The surface our antibody covers is one face of a helix, together with the edge of a neighbouring strand, in a DUF4177 domain-containing protein from Halobacteriales. All the structures and effects on binding we will see are model predictions, untested by experiment.

Here is the target: MESMADQQFEYRVEPVFLSPTELRNEQYKIQDLLNELAEEGWVYEDTAVVDPSSLLIFFRQPIES

And here is the starting antibody Fv: VH: QVQLVQSGAEVKKPGASVKVSCKVSGYTITEHPTHWVRQAPGKGLEWMGGFNPDTGTPIYAQKFQGRVTMTEDTSTDTAYMELSSLRSEDTAVYYCATLTNIDGGYLTLAPWGQGTLVTVSS VL: QSVVTQPPSVSAAPGQKVTISCSGSSSKIGSSPVSWYQQLPGTAPKLLIYDNNKRPSGIPDRFSGSKSGTSATLGITGLQTGDEADYYCGTFKAYRQTTVFGGGTKLTVL

Modelled complex:
């Protein structure tokens, strides 16, 4: 019971810089990041918009107790 | 008409360096990133590096990090790839290619230069 | 890094149809649109298909491309002896700004 509620996580934050020239390139930039980190065991958590051309994307993964 | 014309074949000894040029015409070199791909005899295509369209700085494949330098001369619209500490395994045809979007499509490599054979032998 | 897999060779007679596959993990083929390149003997690669299934100007419609999940396919109908070449799939990975190629497929027209 406590172990489920007390699961520990490691967090990783990736900056993503966007260029306005071709939206499809930026779409796949984010998609590539998500899929690459998923293969490494990272789970998407949230996105923060810093300004119109800058994102911070948050990831976590479980830490062994 | 967009065209990439590369420098001629080179013969080098192990330990030397080679600098291959790629002159672009039909556009200004800063408009589209130049990327470099090599092909050893009888082998497949191997991406070496290229210019990041977002930053204008080069990115190198991990295998070549520390041995390769890619530059551009905007006054002559010419890209350069320099590979140092050459080994016999570096014998290959070296291609430049343009990274671009065609008709709103996704990024691809077209056109390609004609290739530059670099032979490394003792 | 991780390998994008193509069959090493395929063959068929003139007039026949062949398909060439290209597969990899989600972070390789499954996440990004695929291009196909034709390399005739002794020549530079030439773009054959981009954006999974689009042909640049000058490429005949007997060349086609498709992508499903983690797999992409080049189709060639009405094979000609001049189609004898090496064929490579490739994709640009926009996050890392790198290109990943498949290992290549030698097409022999018998």
């Amino acid at each position: 019971m406590e172990s489920m509620a007390d699961q520990q996580f490691e967090y990783r934050v990736e900056p993503v810089f966007l260029s306005p020239t071709e939206l499809r390139n930026e779409q796949y930039k984010i998609q590539d990041l998500l899929n690459e980190l998923a293969e490494e065991g990272w789970v998407y958590e949230d996105t923060a918009v810093v300004d119109p051309s800058s994102l911070l994307i948050f990831f976590r993964q479980p830490i062994e107790s | 008409q967009v065209q990439l014309v590369q420098s001629g074949a080179e013969v080098k000894k192990p330990g030397a360096s080679v600098k291959v040029s790629c002159k672009v015409s039909g556009y200004t070199i800063t408009e589209h990133p130049t990327h470099w791909v090599r092909q050893a005899p009888g082998k497949g295509l191997e991406w070496m590096g290229g210019f990041n369209p977002d930053t204008g700085t080069p990115i190198y494949a991990q295998k070549f990090q520390g041995r390769v330098t890619m530059t551009e001369d905007t006054s002559t619209d010419t890209a350069y790839m320099e590979l140092s500490s050459l080994r016999s395994e570096d014998t290959a045809v070296y291609y430049c290619a343009t990274l671009t979007n065609i008709d709103g499509g996704y990024l691809t490599l077209a056109p390609w230069g004609q290739g530059t054979l670099v032979t490394v032998s003792s | 890094q991780s390998v994008v897999t193509q069959p090493p060779s395929v063959s068929a007679a003139p007039g026949q149809k062949v398909t060439i596959s290209c597969s990899g993990s989600s972070s390789k083929i499954g996440s990004s649109p695929v291009s196909w390149y034709q390399q005739l003997p002794g020549t530079a690669p030439k773009l054959l298909i981009y954006d999974n299934n689009k042909r640049p100007s000058g490429i005949p419609d007997r060349f086609s491309g498709s992508k499903s999940g983690t797999s992409a396919t080049l189709g060639i109908t009405g094979l000609q002896t001049g189609d004898e070449a090496d064929y490579y799939c490739g994709t640009f990975k926009a996050y890392r700004q790198t290109t990943v190629f498949g290992g290549g497929t030698k097409l022999t027209v018998l």

I mark heavy-chain residues H: and light-chain residues L:, numbering sequentially along each chain rather than by an antibody scheme. Residues without a prefix belong to the target. At the outset, the heavy chain sits near N25, Y28 and K29, while the light chain follows the helix past D32, E36 and E39. Each step mutates the best design so far, which I call the template.

We begin in CDR-L3 with L:Y95I, and computed binding goes down. The tyrosine hydrogen-bonds to E14 on the strand and lies against K29, D32 and L33 on the helix. Isoleucine keeps only K29 and L33, presumably because it is too short to span the gap and has no hydroxyl. We keep the template.

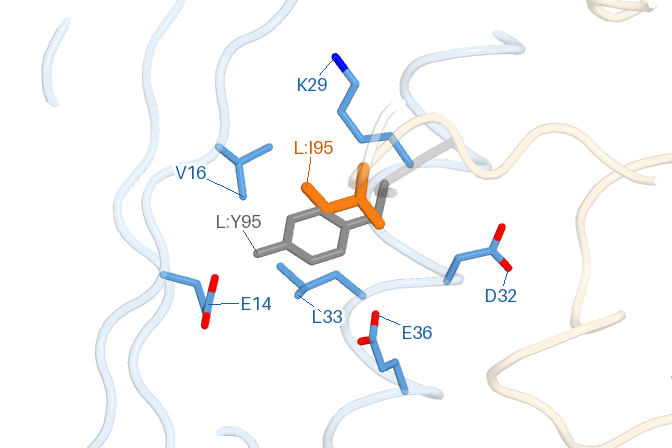
L:Y95I near E14, K29, D32 and L33, with the old side chain in gray, the new one in orange and target residues in blue. The close-ups each come from a single predicted structure, whose polar contacts are dashed; some don't hold up in repeat predictions, and the text doesn't count them.

Next comes H:D54E/L:S26K, which leaves predicted affinity about the same. In CDR-H2, glutamate preserves the salt bridge to K29 but approaches the like-charged E26. In CDR-L1, the lysine rests on N35 and bonds to E39 through its backbone, while L:S32 loses a hydrogen bond to D32. Gains and losses may cancel, and neither mutation is retained.

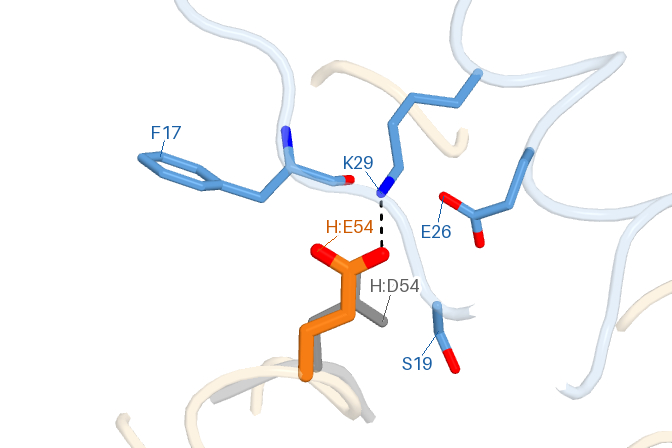
H:D54E beside F17, S19, E26 and K29.

The pair H:D54E/L:R96F is expected to enhance affinity. H:E54 behaves as before. In CDR-L3, the arginine formed a salt bridge with E36 but sat close to the positive R12. Phenylalanine instead nestles against D32, L33, E36 and L37, and its backbone bonds to D32. Covering those leucines is a plausible source of the gain, though this step does not separate the mutations. This becomes the template.

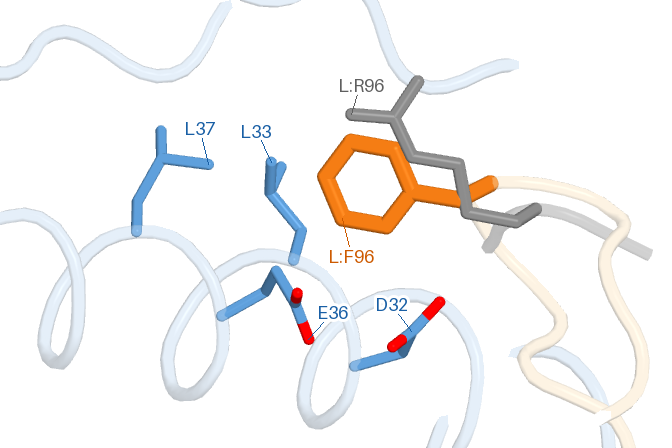
L:R96F among D32, L33, E36 and L37.

With L:K28T, in CDR-L1, computed binding goes up. The lysine had picked up a salt bridge to E36 in the previous step, whereas threonine makes no lasting contact. Nearby L:S26 now leans on N35, but the contacts do not really explain the gain. We carry the threonine forward.

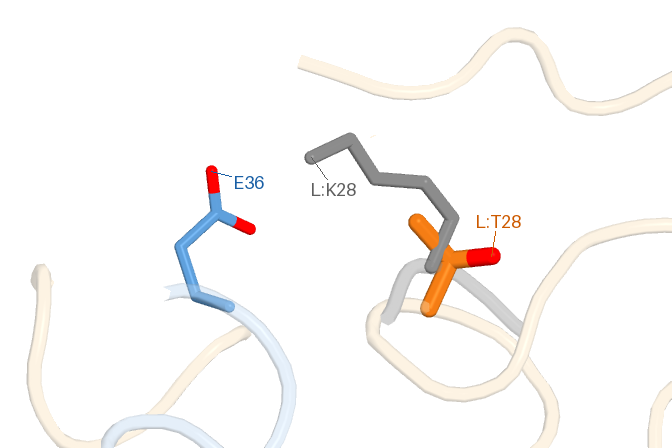
L:K28T near E36.

L:S31G/L:Y95N is expected to reduce affinity sharply. The CDR-L1 serine hydrogen-bonded to Q31 and N35, and the tyrosine by now also reached P15 and V16. Both replacements are smaller and probably give up much of that, but the new complex cannot be placed reliably. The template stands.

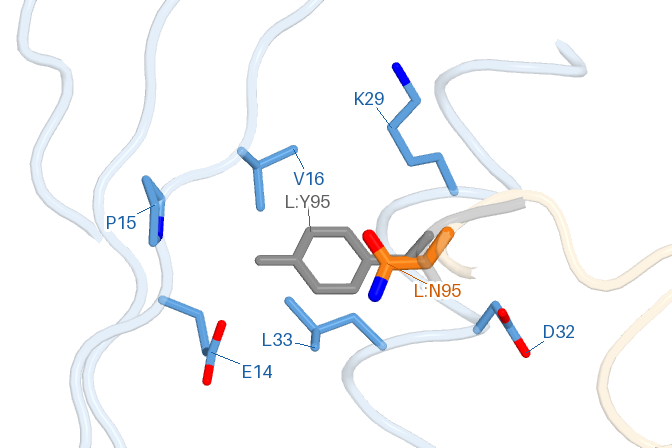
L:Y95N with E14, P15, V16, K29, D32 and L33.

For L:S27K/L:S31F/L:K93N/L:A94W, computed binding goes down steeply. Previously, L:S27 bonded to E39, L:S31 to Q31 and N35, L:K93 paired with D32 and E36, and L:A94 touched K29. Three small residues become bulky and a salt-bridging charge disappears. Crowding is plausible, but with no trustworthy arrangement to inspect, we cannot single out a cause. We discard the set.

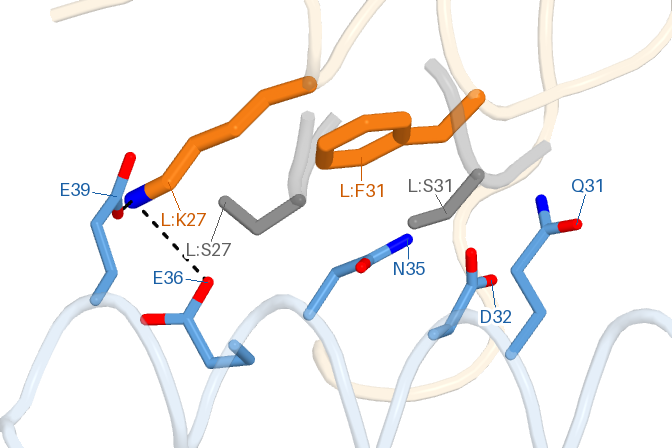
L:S27K/L:S31F alongside Q31, D32, N35, E36 and E39.

Now take L:F96Q alone, which is expected to reduce affinity greatly. Glutamine keeps the backbone bond to D32 but loses all the ring's packing, including that on L33 and L37. This suggests that the patch favors a broad nonpolar side chain. Phenylalanine stays.

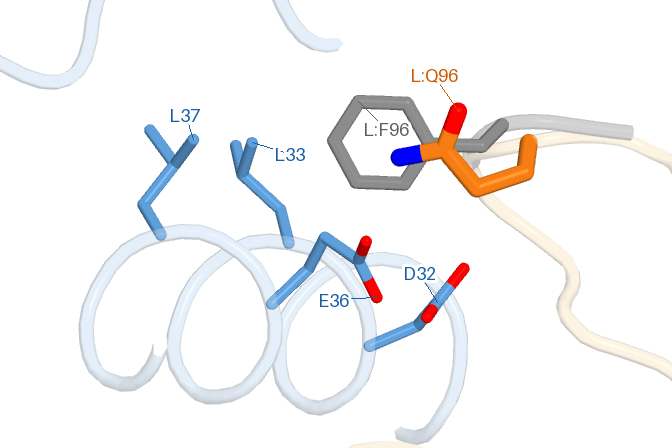
L:F96Q facing D32, L33, E36 and L37.

In CDR-H3, H:Y106F leaves computed binding essentially unchanged. The ring still lies on Y28 and now touches N25, while L:S31 loses a backbone bond to Q31. The tyrosine's hydroxyl had no hydrogen bond to the target, so it seems dispensable. The template remains as it is.

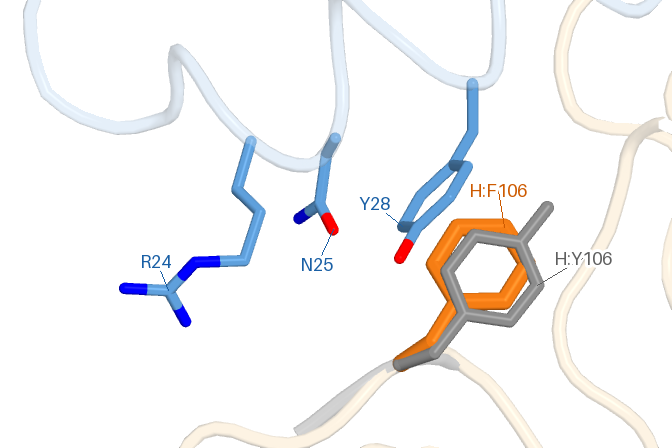
H:Y106F next to R24, N25 and Y28.

With L:P33I/L:F96K, computed binding goes down a long way. The CDR-L1 proline rested on Y28, and the phenylalanine covered the leucines. The modelled placement is too uncertain to give new contacts. A charge may suit that greasy patch poorly, though losing the rigid proline could matter too. Neither mutation is kept.

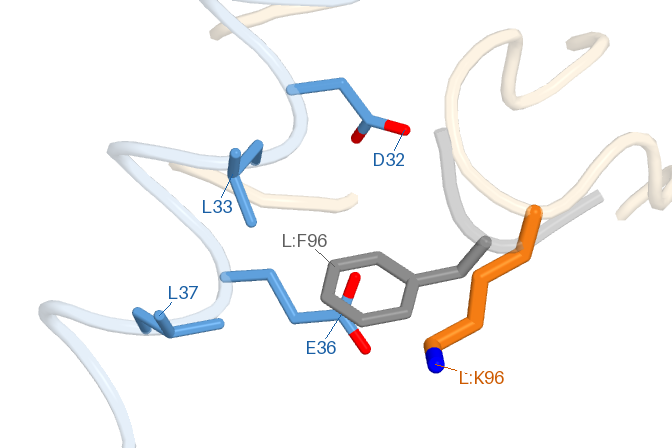
L:F96K near D32, L33, E36 and L37.

H:G105Q/L:Y95E is expected to reduce affinity substantially. The CDR-H3 glycine only grazed R24, while the tyrosine joined strand to helix. Glutamate would remove that ring and put a negative charge near E14 and D32. That remains conjecture, since no dependable complex emerges, and we stay with the template.

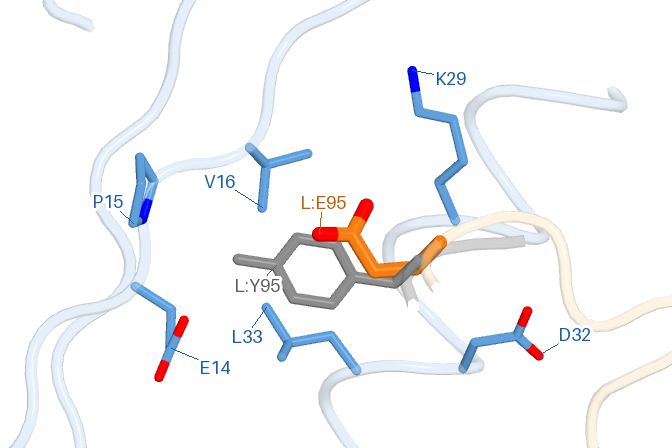
L:Y95E with E14, P15, V16, K29, D32 and L33.

Under H:E54D/H:T100V/H:Y106F/L:F96R, computed binding goes down. H:D54 still pairs with K29, H:100 has no stable contact either way, and H:F106 packs as before on N25 and Y28. The arginine regains its E36 salt bridge, but leaves the leucines and returns near R12. That looks the likeliest cost, although four residues changed together. We set them aside.

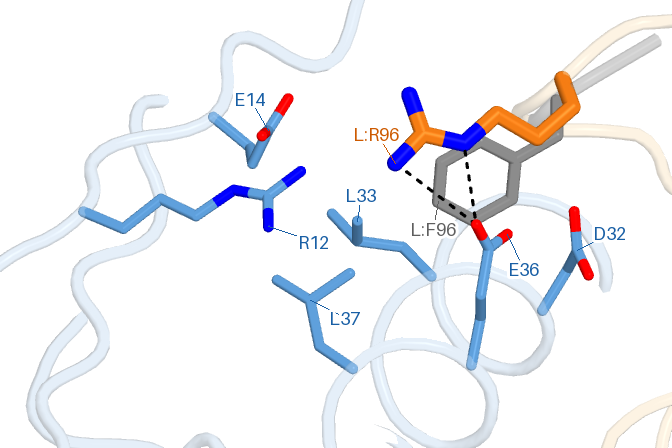
L:F96R among R12, E14, D32, L33, E36 and L37.

The combination H:T57E/H:G105A/L:S26K/L:T99V is expected to enhance affinity. Where glycine hardly met the target, alanine fits against R24, N25 and Y28. Its neighbours H:G104 and H:Y106 gain backbone hydrogen bonds to N25, though H:Y106 leaves Y28. L:K26 keeps the serine's packing on N35 and backbone bond to E39, but loses two other hydrogen bonds. H:57 and L:99 make no persistent contact, before or after. A snugger CDR-H3 may explain the gain, but no mutation is isolated. All four enter the template.

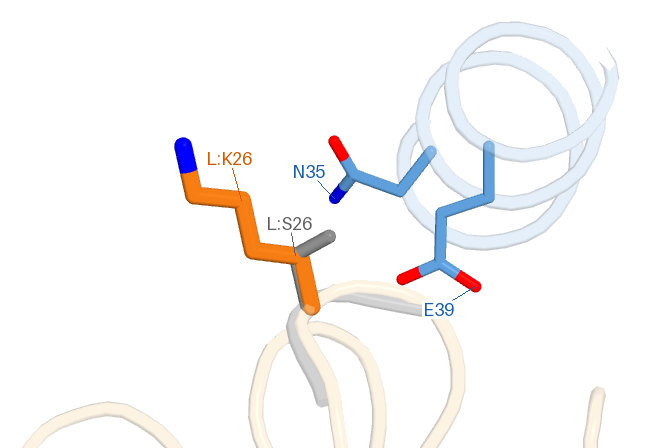
L:S26K beside N35 and E39.

L:Y95M is expected to reduce affinity markedly. Methionine holds on to K29, D32 and L33 but loses E14, P15 and V16. As with isoleucine, touching the helix alone appears insufficient, so tyrosine stays.

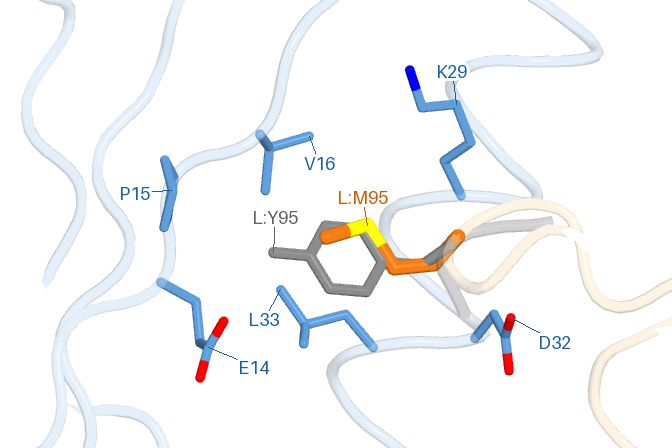
L:Y95M with E14, P15, V16, K29, D32 and L33.

With L:K93R/L:Y95R, computed binding goes down heavily. L:R93 preserves both salt bridges but no longer packs on D32. L:R95 adds its own bridges to D32 and E36, yet abandons the strand. Extra charge pairs apparently cannot make up for what is lost, and the template is unchanged.

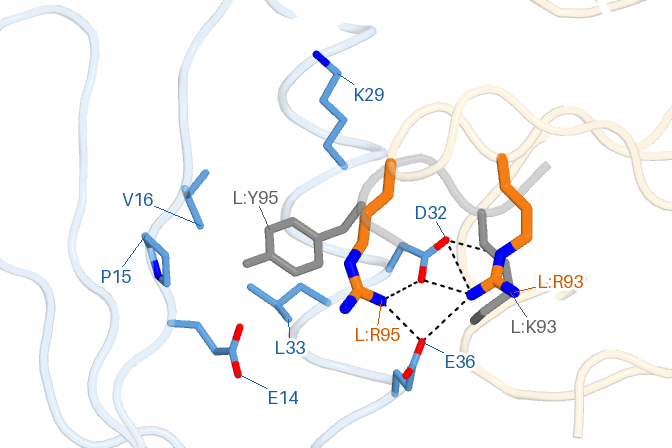
L:K93R/L:Y95R near E14, P15, V16, K29, D32, L33 and E36.

L:S31N is expected to reduce affinity. Asparagine still touches Q31 and bonds to it through its own backbone, but the serine's hydrogen bonds to N35 and the Q31 backbone are gone. The short hydroxyl seems better placed than a longer amide, so we keep serine.

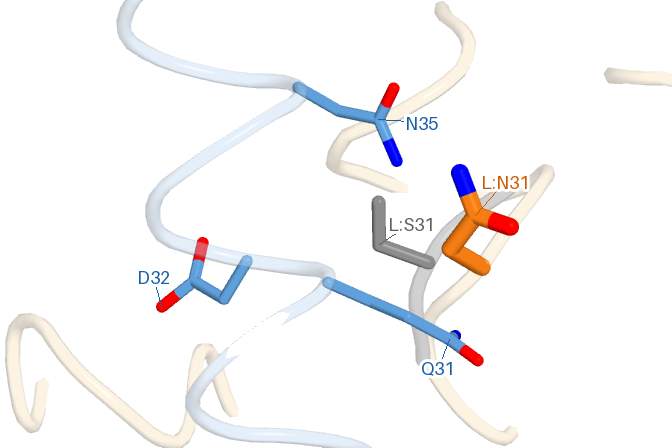
L:S31N beside Q31, D32 and N35.

Our best design therefore carries H:D54E/H:T57E/H:G105A/L:S26K/L:K28T/L:R96F/L:T99V. Its interface is modelled with confidence, and its predicted binding is far stronger than at the start.

Here is its sequence: VH: QVQLVQSGAEVKKPGASVKVSCKVSGYTITEHPTHWVRQAPGKGLEWMGGFNPETGEPIYAQKFQGRVTMTEDTSTDTAYMELSSLRSEDTAVYYCATLTNIDGAYLTLAPWGQGTLVTVSS VL: QSVVTQPPSVSAAPGQKVTISCSGSKSTIGSSPVSWYQQLPGTAPKLLIYDNNKRPSGIPDRFSGSKSGTSATLGITGLQTGDEADYYCGTFKAYFQTVVFGGGTKLTVL

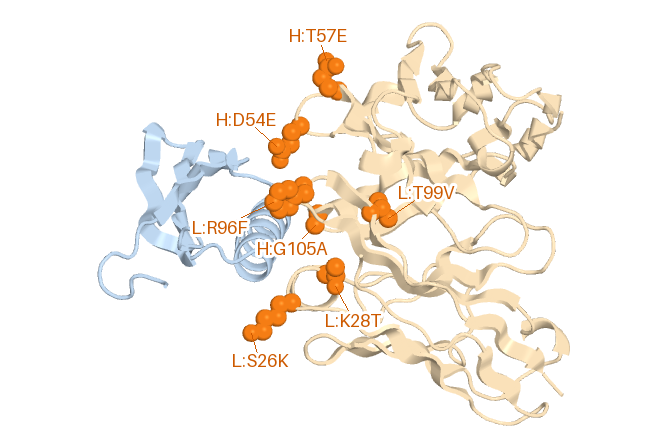
The whole final complex, with the target in pale blue, the binder in pale orange and side chains that differ from the start as orange spheres.

So what does this target want? The predictions favor two aromatic residues in CDR-L3: tyrosine at L:95, reaching from the helix to E14, P15 and V16, and phenylalanine at L:96, over the patch around L33. They also favor serine at L:31, bonding to Q31 and N35, and threonine over lysine at L:28.

Around that core, with less direct evidence, they favor lysine at L:93 for D32 and E36, an acid at H:54 for K29, serine at L:27 for E39, and compact residues at H:105, L:33 and L:94 against Y28. They argue against enlarging L:31, giving up the strand contacts at L:95, or putting a polar or charged side chain at L:96. Acidic as this helix is, trading either ring for a salt bridge is predicted to be a poor bargain.